The target, a phospholipid/glycerol acyltransferase from Cytophagales (possibly one domain of it): MEALYIWWFKSKGWKIIGDIDPGLKKAMIAVAPHWKSEDFFVGLASRALLKRRISFFGKAELFKPPFGFIFRALGGIPVDRTRKGNLVEQQIYTIKGLDEALISLAPEGTRKDVGRLRSGFYYIAVGAEMPIIRVGFDYERKEVLIAEPFYPSGDFKKDMMTYFVPFYERIGGPQKSWIARYREGIFDH

The starting design, a 67-residue helical minibinder: GLEEIIEMLEEMLEHTKSPRIRALLIEAIRRLRKRYQEIVENGEDDDDEDEELIMRAAAVIAAAANQ

The site combined a hydrophobic surface (target L4, Y5, F40, F41, L44, L62, P66, F67, F69, I70 and F71) with a polar edge that included H34, K59 and the loop from G109 to K112. The binder began with helix 1 near target L4 and F41, helix 2 against F69, and helix 3 running across the site. All structures and effects on binding here came from computation, so treat them as plausible estimates rather than measurements.

## Candidate 1: A65→Y

A65→Y was predicted to weaken binding. The alanine, late in helix 3, had rested against target Y5. With tyrosine there was no reliable placement of the binder, so crowding by the larger ring is only a guess.

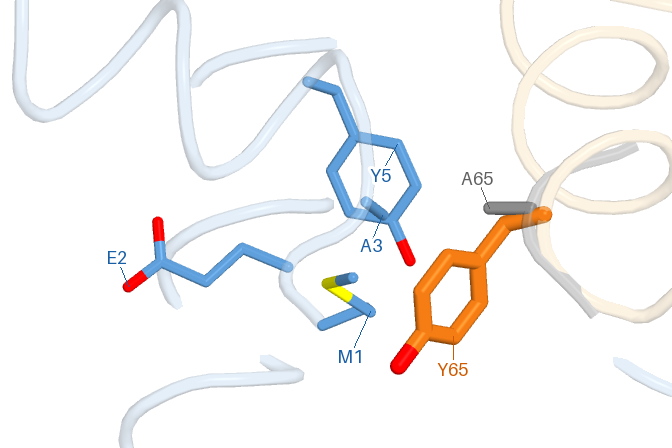
A65→Y near target M1, E2, A3 and Y5, with the old side chain gray, the new one orange and target residues blue. Each close-up shows one of several predicted models, with close polar atoms joined by dashes; the text counts only contacts that most of the models share.

## Candidate 2: E51→A

Applied to the parent, E51→A strongly disfavored predicted binding. This helix 3 glutamate had hydrogen-bonded to target H34, lain against F40 and formed a salt bridge with R111. Alanine has neither the charge nor the reach for that, which probably explains why no dependable pose emerged.

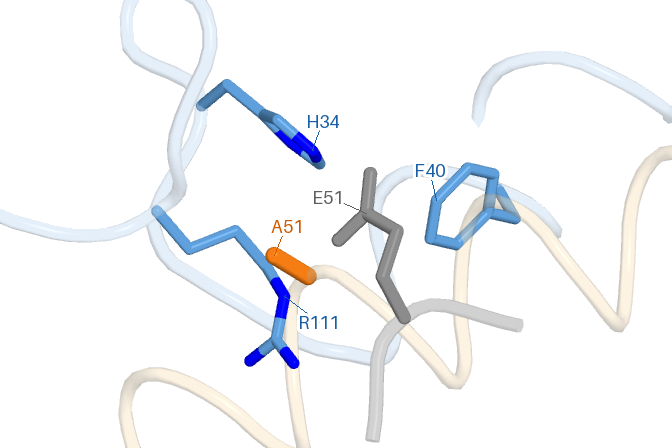
E51→A laid onto the parent's pose, with target H34, F40 and R111.

## Candidate 3: I5→V + E51→W

With I5→V + E51→W, predicted binding went down against the parent. Binder I5, in helix 1, had touched target S37 and F41. Valine shortened that side chain, while tryptophan removed the charge facing target R111. The pose was uncertain, and the two effects could not be separated.

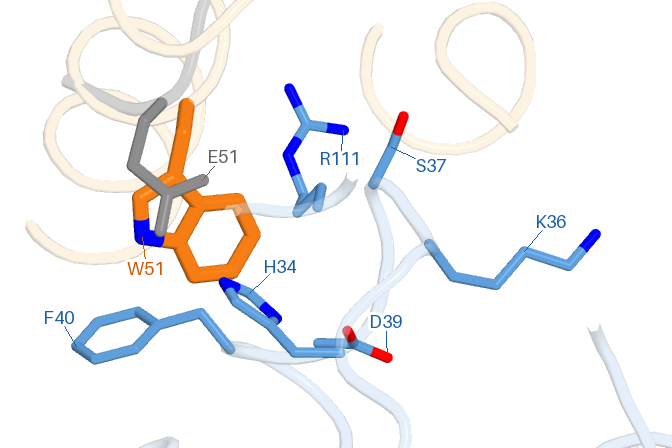
E51→W among target H34, K36, S37, D39, F40 and R111.

## Candidate 4: A58→I

A58→I weakened binding in the prediction. The alanine sat midway along helix 3 against target F41. A hydrophobic residue seems a natural partner for that ring, but the complex could no longer be modelled with confidence. Isoleucine's branching close to the backbone may have fitted poorly.

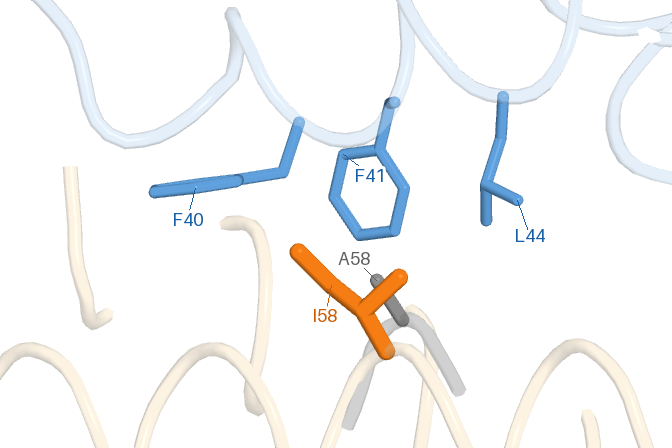
A58→I beside target F40, F41 and L44.

## Candidate 5: M12→L

On the same parent, M12→L was computed to disfavor binding. The helix 1 methionine had leaned on target L4. Leucine is similarly hydrophobic but less flexible; without a trustworthy pose, I could not tell whether that was the cause.

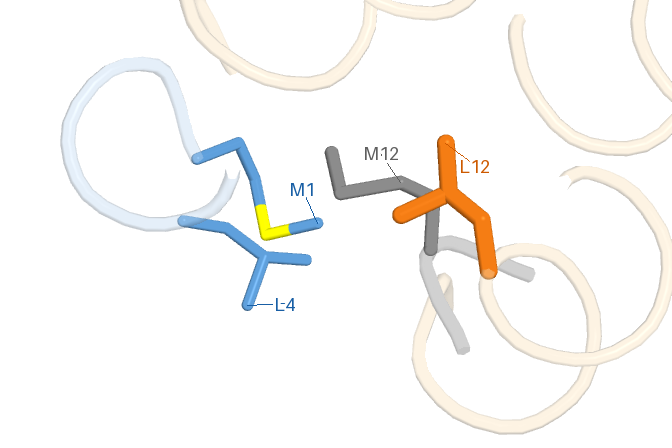
M12→L near target M1 and L4.

## Candidate 6: G1→D + L24→A

G1→D + L24→A brought predicted binding up, and this candidate became the parent. At the binder's N-terminus, a backbone hydrogen bond to target E38 gave way to a hydrogen bond from D1 to target S37. In helix 2, A24 kept leucine's contacts with target P66 and F67 but gave up F69.

Binder I21 now reached F69, and binder E27 met P66 and F67, suggesting that the smaller side chain let helix 2 settle differently. Helix 1 lost some packing, along with an unfavorable approach of its E4 to target E38. Neither edit was tested alone, so the credit belongs to the pair.

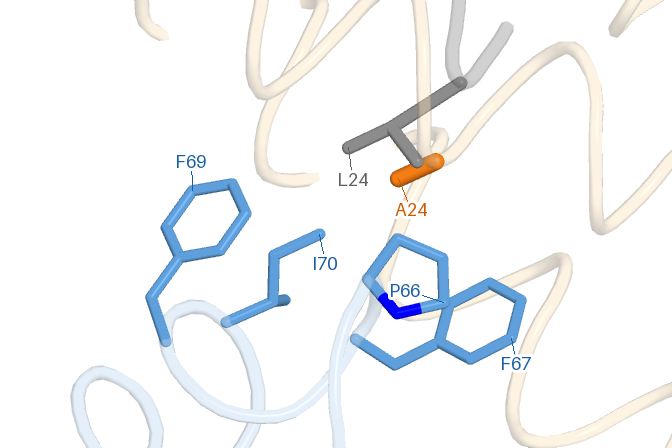
L24→A facing target P66, F67, F69 and I70.

## Candidate 7: R56→I

R56→I was predicted to strengthen binding greatly and was carried forward. The helix 3 arginine had formed a salt bridge with target E61 while lying against F67 and F71. Isoleucine gave up the bridge, kept both rings and added target L62. Binder E52 also reached L62 and no longer sat near the like charge of target E61. This hydrophobic cluster apparently suited a compact nonpolar side chain better than a long charged one.

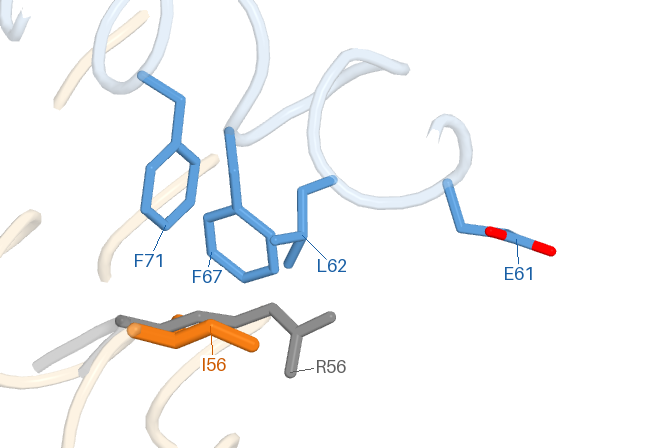
R56→I with target E61, L62, F67 and F71.

## Candidate 8: D47→S

Applied to the new parent, D47→S was binding-neutral in the prediction and was not kept. The aspartate, early in helix 3, had hydrogen-bonded to target T110 and the R111 backbone, paired with R111's charge and touched K112. Serine only grazed K112, while binder E52 gained contact with target K59. Those polar bonds may have been worth little because water competes for them.

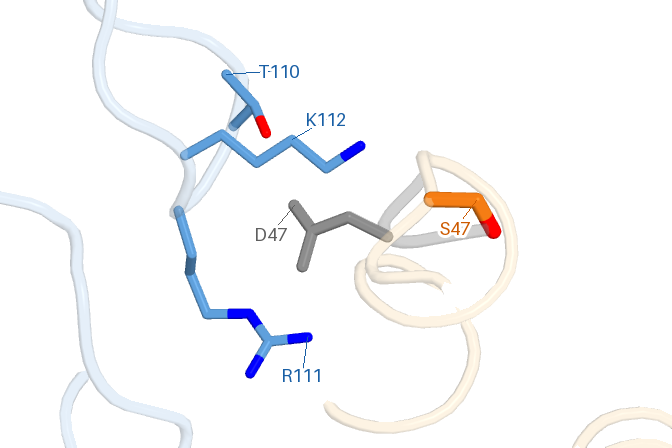
D47→S beside target T110, R111 and K112.

## Candidate 9: A23→V

With A23→V, predicted binding stayed about level with the parent. Valine turned a glancing contact between helix 2 and target P66 into proper packing, and binder A65 picked up target L4. The additions, probably peripheral, were not enough to replace the parent.

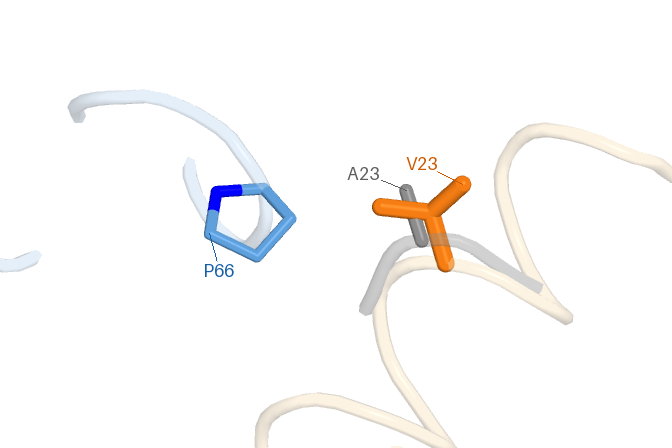
A23→V next to target P66.

## Candidate 10: A58→N

A58→N strengthened predicted binding and gave the next parent. Alanine had touched target F41 and made a backbone hydrogen bond to target Y5; asparagine lay against both F40 and F41 without that bond. Binder R31 gained target F67, D47 switched its salt bridge from target R111 to K112, and D48 paired with target R118. Binder E51 came away from target H34 and F40.

Unlike the isoleucine tried on the starting design, asparagine is unbranched at its first carbon and ends in a flat amide that can lie against aromatic rings. That shape may have helped, though so may the wider rearrangement.

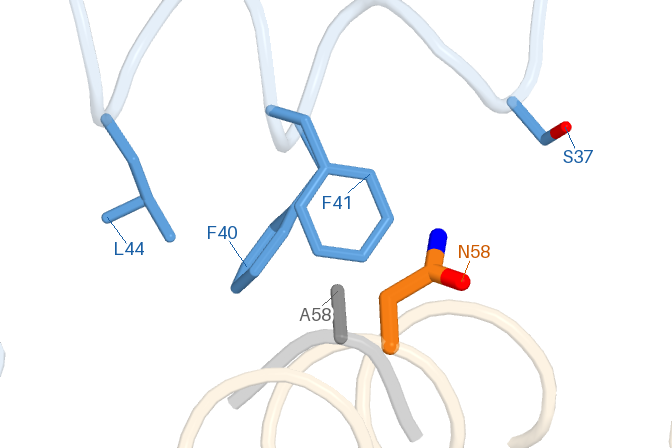
A58→N among target S37, F40, F41 and L44.

## Candidate 11: N66→E

Applied to this parent, N66→E was computed to be roughly neutral. Near the binder's C-terminus, asparagine had rested on target M1 and Y5 and hydrogen-bonded to Y5. Glutamate kept only the hydrogen bond, so the packing seemed dispensable. The parent stayed.

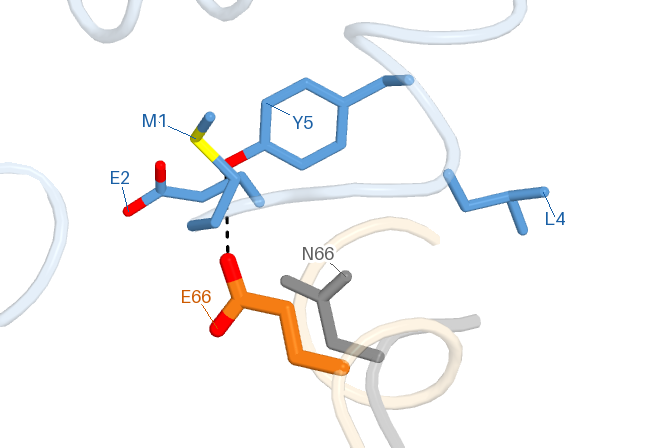
N66→E near target M1, E2, L4 and Y5.

## Candidate 12: K17→T

K17→T left predicted binding flat and was dropped. In the loop between helices 1 and 2, neither residue made a lasting contact with the target. The hydrogen bond from binder N66 to target Y5 disappeared at no evident cost.

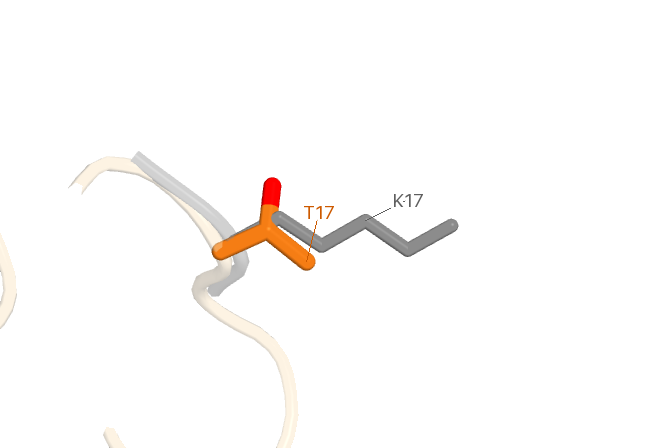
K17→T, with no target residue close enough to be drawn.

## Candidate 13: A24→L + E51→D

A24→L + E51→D was predicted to weaken binding sharply. Leucine regained target F69 while binder I21 lost it, reversing the earlier exchange. Glutamate had lain along target T110 and R111, with a hydrogen bond to the R111 backbone and a salt bridge to its side chain. Aspartate, one carbon shorter, kept only the bridge. Lost reach at 51 and restored bulk at 24 were both plausible causes, and this pair could not distinguish them.

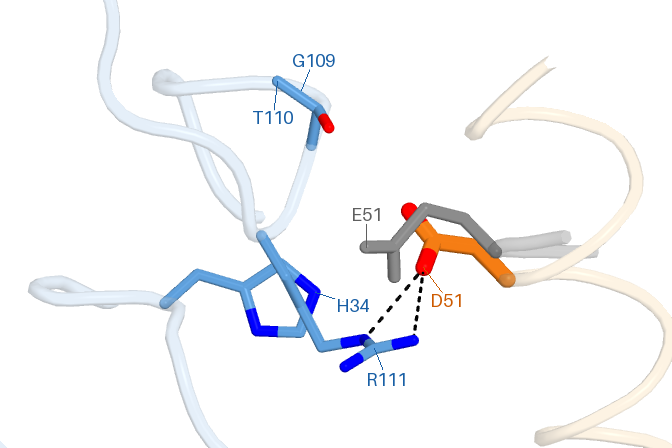
E51→D beside target H34, G109, T110 and R111.

## Candidate 14: E38→R + I54→E

On the parent, E38→R + I54→E came out about neutral for predicted binding and was not kept. Binder position 38, in helix 2, stayed clear of the target. In helix 3, I54 had only brushed target R111, whereas E54 formed a salt bridge with it and a hydrogen bond with target S37. However, binder E51 lost its own bridge to R111, and D48 its bridge to target R118. The new acid seemed mostly to redistribute interactions.

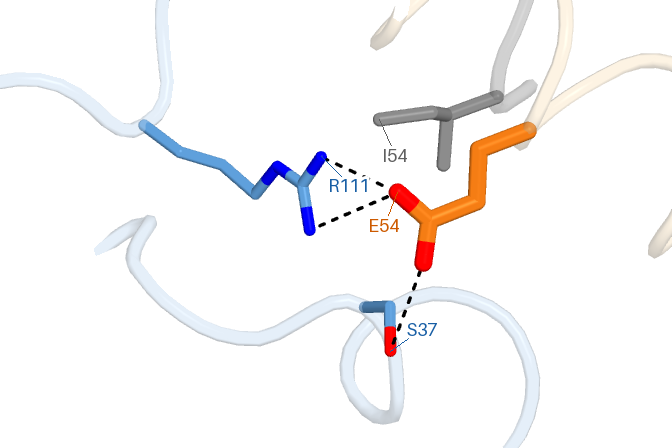
I54→E with target S37 and R111.

## Candidate 15: A28→I

With A28→I, modelled binding held level, so the parent stayed. Both side chains met target F67 from helix 2. Binder V60 gained target I70, while the links from binder D48 to target R118 and binder N66 to target Y5 lapsed. The extra bulk was tolerated but found no new partner.

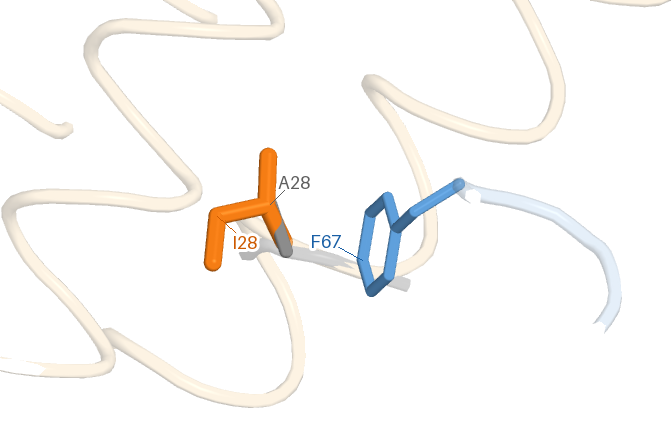
A28→I against target F67.

## Candidate 16: E52→Y

E52→Y left predicted binding essentially unchanged and was not adopted. Tyrosine exchanged this helix 3 position's salt bridge with target K59 for broader packing on target K59, E61 and L62, plus a hydrogen bond to E61. Binder R31 lost target F67 and I56 lost F71, perhaps cancelling the gain.

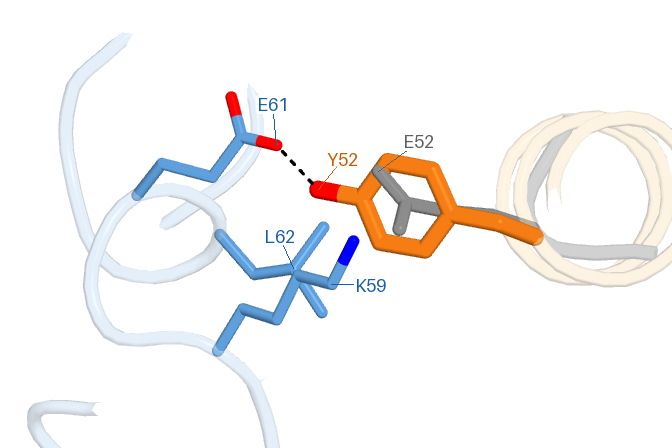
E52→Y beside target K59, E61 and L62.

## Candidate 17: D47→A

Applied to the parent, D47→A was computed to be binding-neutral and was dropped. Alanine still touched target K112 without the salt bridge, and binder M55 gained target L62. As with serine earlier, the charge here appeared optional.

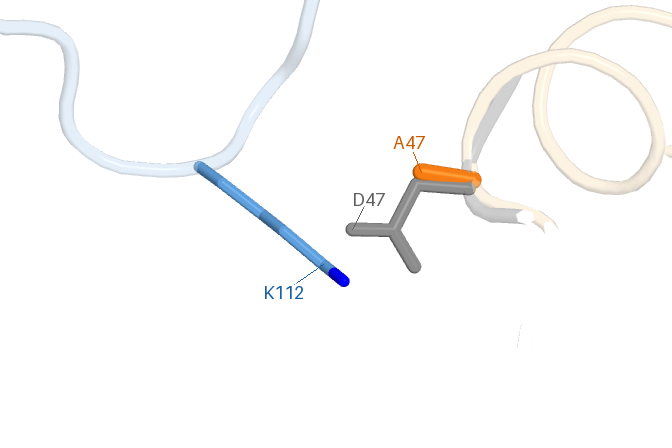
D47→A next to target K112.

## Candidate 18: A63→L

A63→L sent predicted binding far below the parent's. Both residues contacted target I70 from helix 3, and binder V60 gained I70 too, so the contacts did not explain the drop. Leucine may have been too large for a close approach.

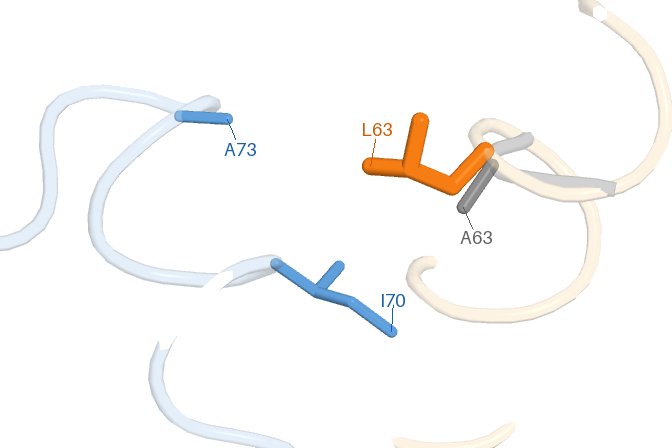
A63→L near target I70 and A73.

## The resulting design

The best design was candidate 10, carrying G1→D + L24→A + R56→I + A58→N: DLEEIIEMLEEMLEHTKSPRIRAALIEAIRRLRKRYQEIVENGEDDDDEDEELIMIANAVIAAAANQ

Its predicted binding was far better than the starting design's, with a confidently modelled interface carried by helices 2 and 3.

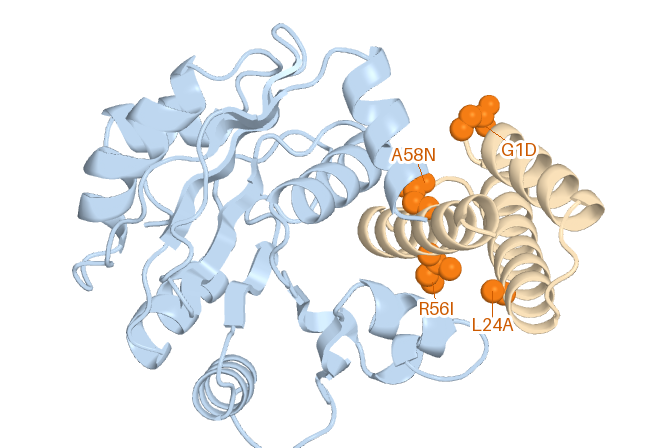
The final complex, with the target pale blue, the binder pale orange and side chains that differ from the start as orange spheres.

## What this target wants

The predictions favored hydrophobic coverage of target L62, F67 and F71, most clearly by isoleucine at binder 56, with M55, A59 and V60 alongside. Against target F40 and F41, they preferred asparagine at binder 58 to alanine, while isoleucine did worse than alanine. Helix 2 covered target P66, F67 and F69 with a small residue at 24 flanked by I21 and E27, although A24 was never tested alone.

At the polar edge, the predictions favored glutamate at binder 51, long enough to reach both the charge and the backbone of target R111. Every candidate that replaced it fared worse, though only alanine was tried alone. Binder positions 17, 23, 28, 47, 52 and 66 accepted the substitutions tried without gaining from them.

The edits to avoid, by these predictions, were added bulk at binder 63 and 65, removal of the acid at 51 and, on the starting design, leucine at 12. Extra salt bridges or broader packing were not enough on their own to improve predicted binding.